# Redesigning a minibinder against Arabidopsis pre-mRNA cleavage factor Im 25 kDa subunit 2

The target is pre-mRNA cleavage factor Im 25 kDa subunit 2 from Arabidopsis thaliana.

Target sequence: MAMSQVVNTYPLSNYSFGTKEPKLEKDTSVADRLARMKINYMKEGMRTSVEGILLVQEHNHPHILLLQIGNTFCKLPGGRLKPGENEADGLKRKLTSKLGGNSAALVPDWTVGECVATWWRPNFETMMYPYCPPHITKPKECKRLYIVHLSEKEYFAVPKNLKLLAVPLFELYDNVQRYGPVISTIPQQLSRFHFNMISS

Starting binder sequence: MSLEEQYKAVRQQLEDAVDVFYAYLQTGGGGDDDDPNATVDESLKGLSPEELNERFEERVPEYRELIADLAEQLAAVIEARRAQ

Backbone model:
């Protein structure tokens, strides 16, 4: 049975959105951040990031939830794994960090589904590739994208300095300028799934 | 330091700067970074959400300027090597 072939999507209006205090930036200077990240790479090697594709529906069309940082930059909710951390556990932890409320009752019970994409950043390039080039033995980052199956109703707490956007899949398609190569290809990555548009 | 050594050093610095800039954009400044060596930028305490957003937007040019400077240094080393 291919359970991962169906994604239930509930109306956006089923979800409640609150706010929470931002987590402040780390490192006091560009130089400090550079030194810290260099040490981490030397000690731990390639960093692995996990990100969640959270789907809702509006007017019978699937929408993904994106966080907007600054005026234009969009990202999937998620973050970097700790060394040795299981990917599903790490994704749940980072989703709670990004969108969870201040008490256990306000933290979603995350259900991590299938990994639908893996991307690598090989060296000093800003572009991520859906494969690791054969000659690159020490990539800088590996990013893995997971479907996250939302409950029928959930509460999300959005940091006050960020915006949470519900973006229809058709807006992402072929829109690299706005969303970058990773997010803009999500519609293709999801094409094998059946989206069950639940009314309530 | 030889031109070959300068080339390798500047190239490595550029690689590191680009990696850091990309990570900064992806994490929104690393606020929930779990690294115990990461410290909060205390100058940000008390800022409004709008001010925090402005500080993020001001930091982007700082990274770009560093990268541009390193790219210029690398170009200069390449030219010097070709002149040998």
């Amino acid at each position: 049975m291919a359970m991962s072939q169906v994604v239930n999507t509930y109306p956006l209006s089923n979800y409640s959105f609150g706010t929470k205090e931002p987590k402040l930036e780390k490192d006091t200077s560009v130089a400090d951040r550079l030194a810290r990240m260099k040490i981490n790479y030397m000690k731990e090697g390639m960093r692995t990031s996990v990100e969640g594709i959270l789907l809702v529906q509006e007017h019978n069309h699937p929408h993904i939830l994106l966080l907007q940082i600054g005026n234009t930059f969009c990202k999937l909710p998620g973050g970097r794994l700790k060394p040795g951390e299981n990917e599903a556990d790490g994704l749940k932890r980072k989703l709670t960090s990004k969108l969870g409320g201040n008490s256990a009752a306000l933290v979603p019970d995350w259900t991590v589904g299938e990994c639908v994409a893996t991307w690598w950043r090989p060296n000093f390039e800003t572009m991520m590739y859906p494969y690791c080039p054969p000659h690159i033995t020490k990539p800088k980052e590996c990013k893995r994208l997971y479907i996250v199956h939302l409950s029928e109703k959930e509460y999300f707490a959005v940091p006050k300095n960020l915006k949470l956007l519900a973006v229809p899949l058709f807006e992402l398609y072929d829109n690299v300028q706005r969303y970058g190569p990773v997010i803009s290809t999500i519609p293709q990555q999801l094409s094998r799934f059946h989206f069950n548009m639940i009314s309530s | 330091m030889s031109l070959e050594e300068q080339y390798k050093a500047v190239r490595q610095q550029l690689e590191d700067a680009v990696d850091v800039f990309y990570a900064y954009l992806q994490t929104g400044g690393g606020g929930d970074d779990d690294d115990p060596n990461a410290t909060v930028d205390e100058s940000l305490k008390g800022l409004s959400p709008e001010e925090l957003n402005e500080r993020f937007e001001e930091r982007v040019p700082e990274y770009r300027e560093l990268i541009a400077d390193l790219a210029e240094q690398l170009a200069a080393v390449i030219e010097a090597r070709r002149a040998q």

All structures and shifts in binding described here are computed predictions, and none has been measured.

## Design 1: E to L at position 15, P to Q at position 49

This pair is expected to reduce affinity sharply. In the starting binder, E15 on the first helix rests against target F124, and P49 on the second meets target K160 and N161. The variant cannot be placed reliably on the target, so its contacts are unknown. Losing proline's rigidity may matter, but either change could be responsible. The starting design remains the incumbent.

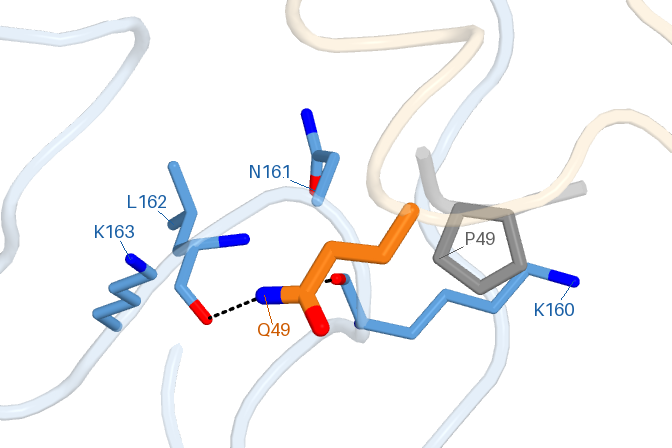
P to Q at binder position 49, with the old side chain gray, the new one orange, and target K160, N161, L162 and K163 blue. These views use one predicted model apiece and draw its polar contacts as dashes; a bond that most other predictions lack is treated as absent in the text.

## Design 2: G to R at position 28

Affinity is expected to stay about the same. Binder G28, in the long loop between the helices, only grazes target I69. Arginine lies against target I69 and F73, and its backbone hydrogen-bonds to target K75. However, binder L25 loses target F73, and binder G29 loses its backbone bond to target K26. The gains and losses may cancel, and the change is dropped.

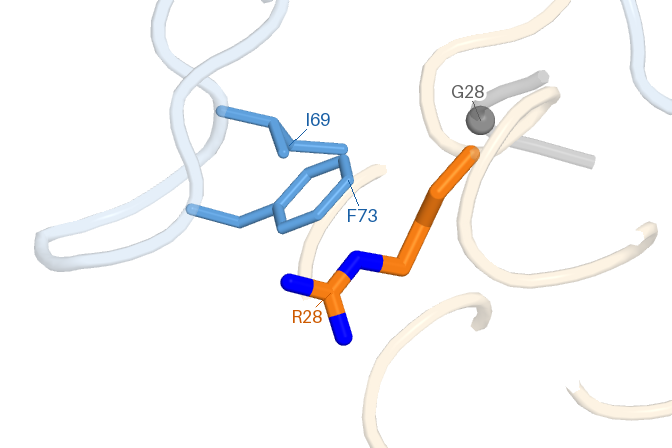
G to R at binder position 28, beside target I69 and F73.

## Design 3: Q to M at position 26, T to V at position 39

No appreciable shift in affinity is expected. On the binder's first helix, M26 trades glutamine's hydrogen bond to target K143 for nonpolar contact with target F73. Binder loop residue 39 bonds to target D27 backbone to backbone, which valine does as well as threonine. The incumbent stands.

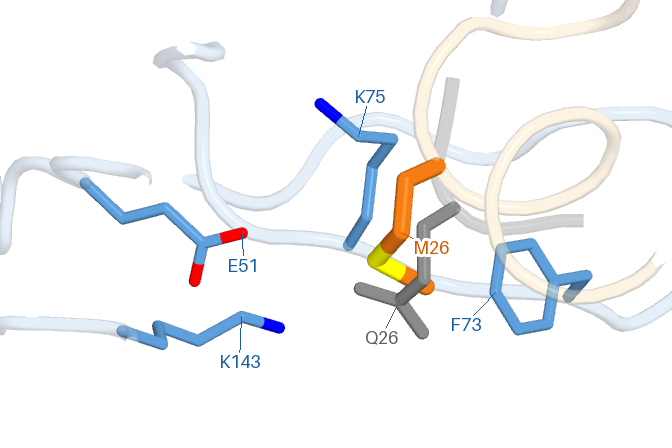
Q to M at binder position 26, with target E51, F73, K75 and K143.

## Design 4: E to Y at position 15, Y to E at position 63

These changes are expected to leave affinity much as it is. Binder Y15 touches target F124, as the glutamate does. On the second helix, binder E63 stays against target V30 and replaces tyrosine's hydrogen bond to target R33 with a salt bridge. Binder D19 meanwhile loses its bridge to target R47, a possible offset. Neither change is kept.

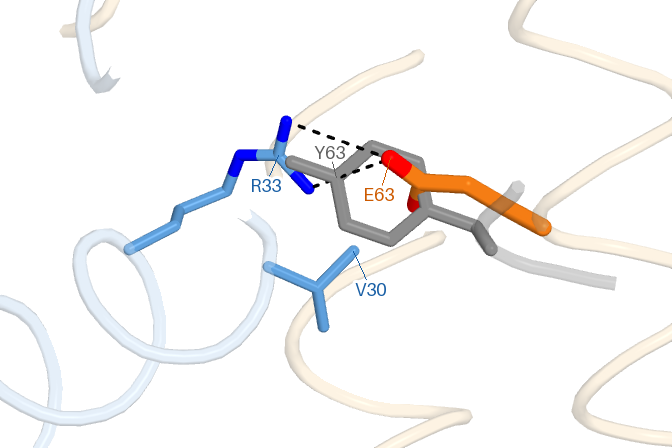
Y to E at binder position 63, near target V30 and R33.

## Design 5: A to M at position 17

Methionine here is expected to enhance affinity slightly. Binder A17, on the first helix, hardly reaches target L34, whereas the longer, flexible side chain settles against target V30. Binder L66 also comes into contact with that valine. Better coverage of this hydrophobic spot plausibly outweighs the lost salt bridge between binder R59 and target E25. The M17 design becomes the incumbent.

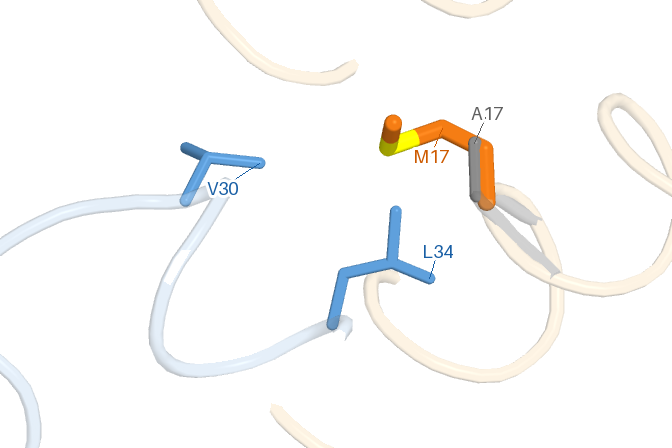
A to M at binder position 17, with target V30 and L34.

## Design 6: V to S at position 20

Expected affinity is essentially unchanged. Binder V20 sits against R33, L34 and M37 on a target helix, and the smaller, polar serine retains only L34. Binder M17 now reaches target L34 too, which may compensate. The incumbent keeps its valine.

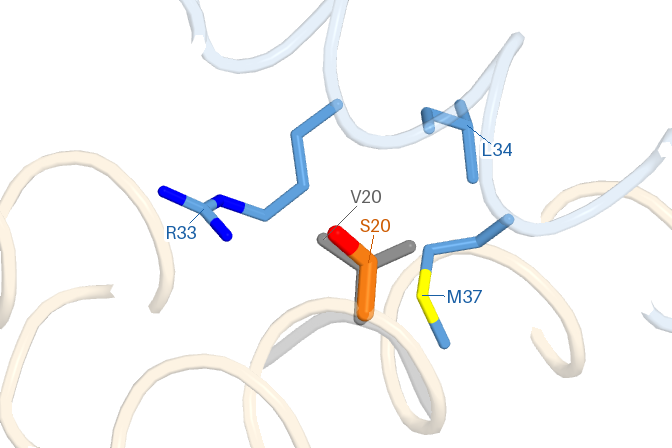
V to S at binder position 20, facing target R33, L34 and M37.

## Design 7: M to L at position 17, E to D at position 57

Together these are expected to reduce affinity. Binder L17, branched and shorter than methionine, only brushes target V30. On the second helix, binder D57 preserves glutamate's contacts with target G70 and N71 and adds a hydrogen bond to the latter. Looser packing at position 17 is one possible cause, but the pair does not isolate it. Both changes are set aside.

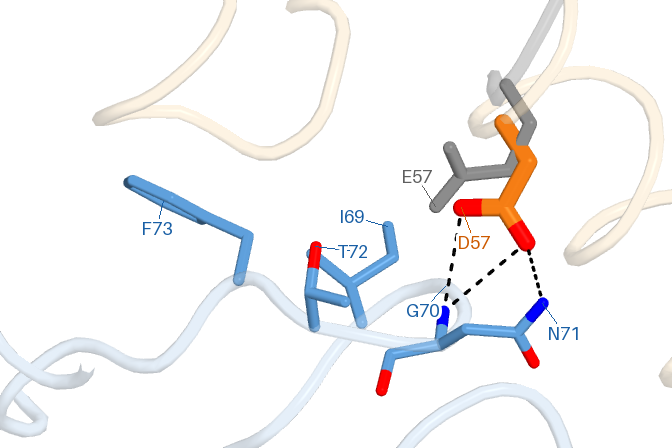
E to D at binder position 57, alongside target residues I69 through F73.

## Design 8: R to Y at position 11, D to W at position 19

This design is expected to bind about as well as the incumbent. On the first helix, binder Y11 loses arginine's contact with target F124. Binder W19 gives up aspartate's salt bridges to target R47 and R121, but spreads across target L34, M37, K38, Y41 and F124 and hydrogen-bonds to target E141. Broad packing seems to substitute for charge pairing. Neither change is adopted.

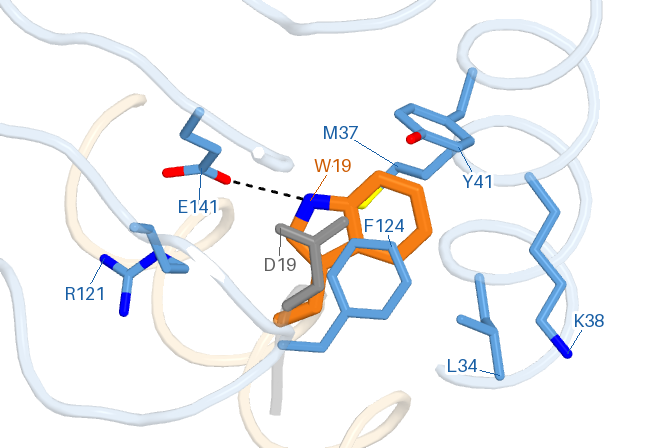
D to W at binder position 19, among target L34, M37, K38, Y41, R121, F124 and E141.

## Design 9: D to N at position 19, K to S at position 45

Little effect on affinity is expected. Neutral N19 in the binder replaces the salt bridges with a hydrogen bond to target R121, while loop residue S45 largely lets go of target L24. A new bridge from binder E15 to target K140 may make up some of the difference. The incumbent is unchanged.

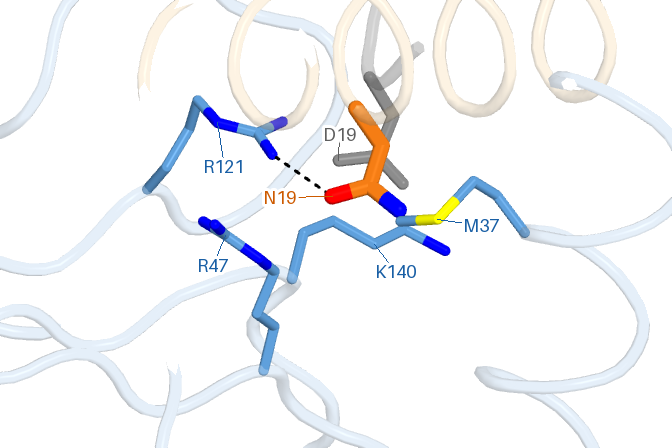
D to N at binder position 19, with target M37, R47, R121 and K140.

## Design 10: L to W at position 52

This change is expected to reduce affinity greatly. Binder L52, on the second helix, fits among target loop residues P22, L24 and N161. Tryptophan loses target L24, the binder's loop forms different contacts, and binder D19 no longer packs against target R121 and K140. The ring is probably too bulky for this site and disturbs how the binder sits. Leucine stays.

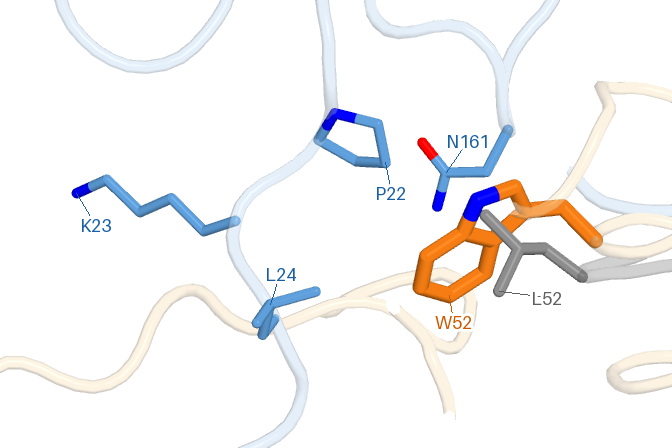
L to W at binder position 52, with target P22, K23, L24 and N161.

## Design 11: D to Q at position 33, E to S at position 57

The combination is expected to reduce affinity by a wide margin. Binder loop residue D33 pairs with target R36 and makes a backbone hydrogen bond to target K26, while binder E57 engages target G70 and N71. No dependable bound structure emerges for the variant. Removing acids that face a largely basic surface could be the cause, though their separate roles are unresolved. Both changes are discarded.

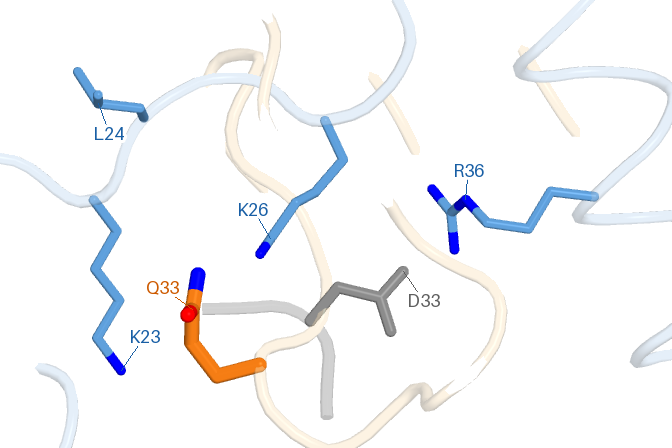
D to Q at binder position 33, near target K23, L24, K26 and R36.

## Design 12: R to Y at position 11, Q to Y at position 26

Affinity is expected to hold roughly level. Binder Y11 again loses target F124. Binder Q26 only skims target K75 and K143 in the incumbent, whereas tyrosine contacts target S49, E51, G79 and K143, hydrogen-bonding to E51 and the G79 backbone. There appears to be room for a ring, but the extra contacts bring this pair no net benefit, and it is not kept.

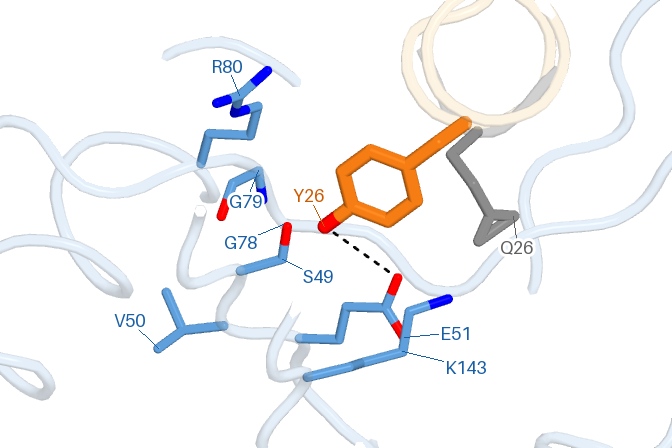
Q to Y at binder position 26, with target residues including S49, E51, G79 and K143.

## Design 13: M to L at position 17, V to S at position 20

The expected affinity is close to the incumbent's. Binder L17 makes only glancing contact with target V30 and L34, and binder S20 loses target R33 and M37. The contacts do not readily explain why this thinner packing is tolerated, and the result cautions against blaming leucine alone for design 7. The incumbent stays.

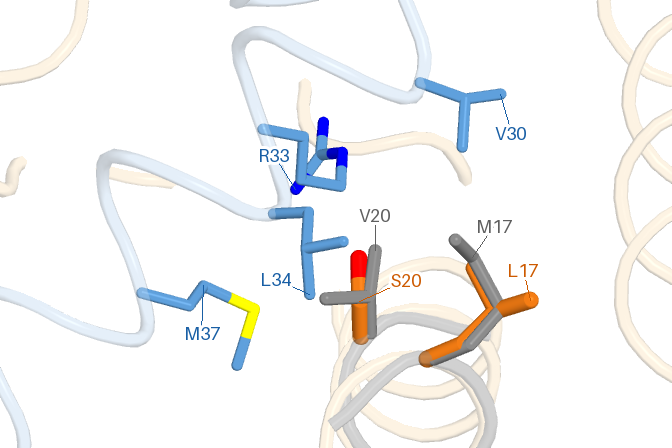
M to L at binder position 17 and V to S at position 20, with target V30, R33, L34 and M37.

## Design 14: Q to D at position 26, V to Y at position 40

These two changes are expected to reduce affinity. Binder Y40 keeps valine's loop contacts with target L24 and K26. Binder D26 gains a salt bridge to target K143 but lies near the acidic target residues E51 and E141. Binder D19 also ends up close to target E141 and loses its bridge to target R121. Charge repulsion is a reasonable suspect, although the tyrosine may contribute. Neither change goes forward.

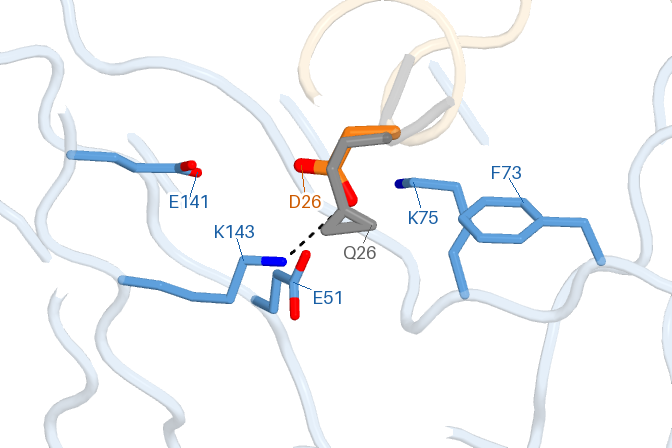
Q to D at binder position 26, among target E51, F73, K75, E141 and K143.

## Design 15: A to D at position 23, E to D at position 57

This pair is expected to enhance affinity. Binder A23, on the first helix, touches only target M37. Aspartate keeps that contact and forms salt bridges with target R33 and R80. Binder D57 again adds a hydrogen bond to target N71. Placing an acid between two arginines is an attractive explanation, but neither change is tested alone. Both join M17 in the new incumbent.

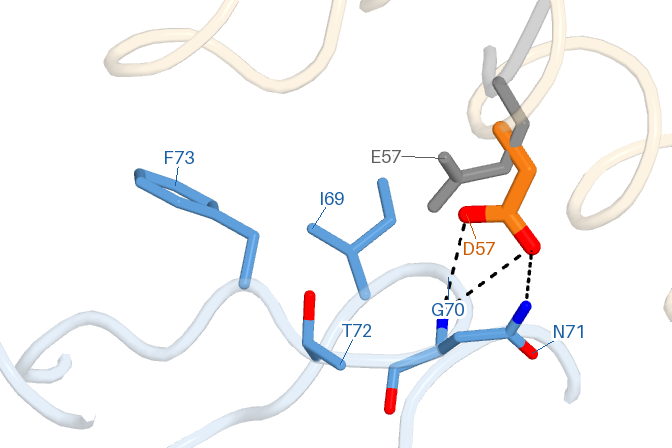
E to D at binder position 57, with target I69, G70, N71, T72 and F73.

## Design 16: Q to M at position 26, E to A at position 65

No real difference in affinity is expected. Binder M26 exchanges hydrogen bonds to target K75 and K143 for packing against target F73, apparently an even trade. Binder position 65, on the second helix, has no consistent contact with the target as either residue. The incumbent is retained.

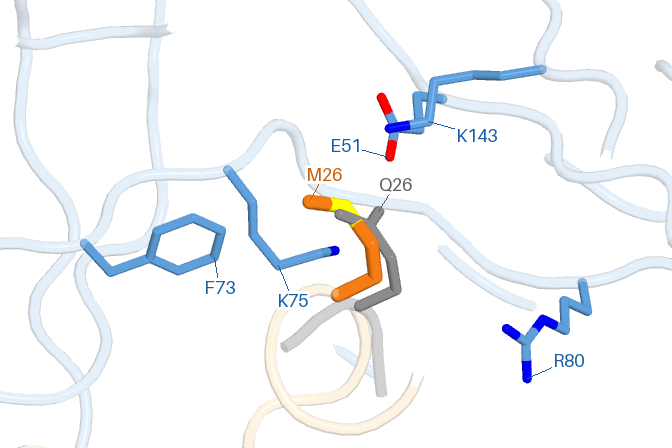
Q to M at binder position 26, near target E51, F73, K75, R80 and K143.

## Design 17: V to S at position 20, T to V at position 39

The two changes are expected to enhance affinity slightly. Binder S20 keeps target L34 and loses target R33, while binder V39 preserves the backbone bond to target D27. These contacts do not explain the gain, and both changes appear in earlier neutral designs. Small adjustments elsewhere may help, as binder Y22, L44 and E62 pick up target T126, L24 and V30, respectively. This design becomes the incumbent.

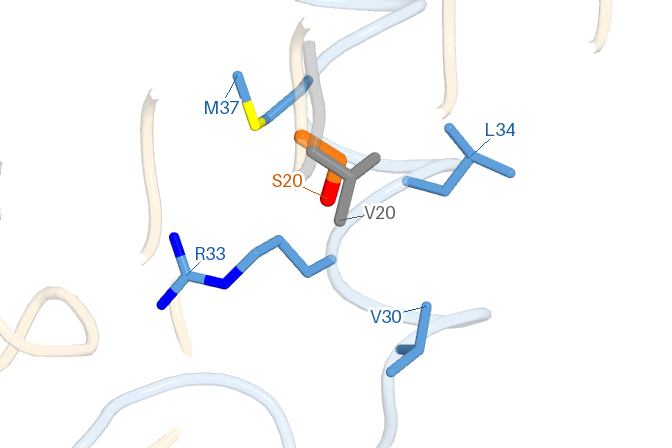
V to S at binder position 20, beside target R33, L34 and M37.

## Design 18: D to E at position 34

Lengthening this acid is expected to leave affinity about the same. Binder loop residue D34 touches target K82 and bridges to target R93 and K94, whereas glutamate holds only R93. A new bridge from binder D16 to target K140 may compensate, or this basic patch may simply tolerate either acid. The change is not kept.

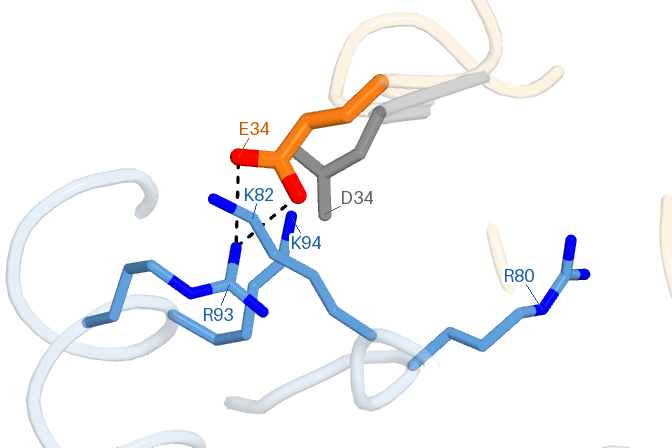
D to E at binder position 34, with target R80, K82, R93 and K94.

## The final design and what the predictions favor

Design 17 is the best overall. It carries A to M at position 17, V to S at position 20, A to D at position 23, T to V at position 39 and E to D at position 57. Together, these are expected to enhance affinity greatly over the starting binder.

Final binder sequence: MSLEEQYKAVRQQLEDMVDSFYDYLQTGGGGDDDDPNAVVDESLKGLSPEELNERFDERVPEYRELIADLAEQLAAVIEARRAQ

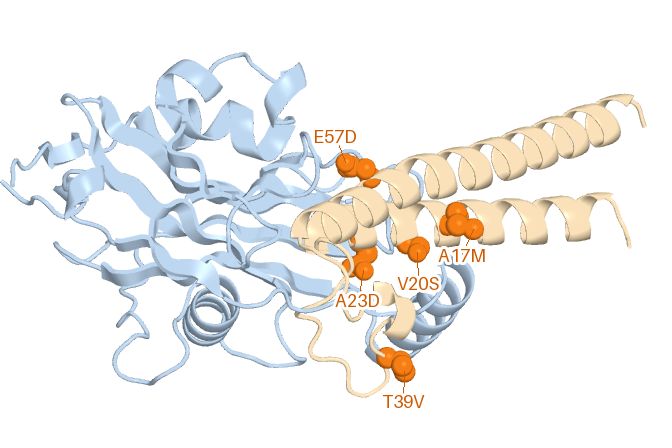
The whole final complex, with the target pale blue, the binder pale orange, and side chains that differ from the start as orange spheres.

The predictions favor acids aimed at the target's basic residues. On the first helix, binder D23 pairs with target R33 and R80, and binder D16 with target K38. In the loop, binder D32 through D35 meet target K23, R36, R93 and K94. Not every salt bridge looks essential, since designs with asparagine or tryptophan in place of binder D19 hold level.

They also favor nonpolar side chains of the right size: methionine at binder position 17 to reach target V30, and leucine at position 52 to fit among target P22, L24 and N161. Binder V18 and Y22 cover the target's F124 to M128 loop, and binder D57 hydrogen-bonds to target N71. Binder positions 39 and 41 hold target D27 and E25 through the backbone, while a small serine suffices at position 20.

The clearest thing to avoid is tryptophan at binder position 52. Position 26 accepts glutamine, methionine or tyrosine, but an acid there, close to target E51 and E141, looks risky. That warning comes from a paired change, as does the case for keeping binder E15, P49, D33 and an acid at position 57, all of which the predictions favor preserving until they are examined separately.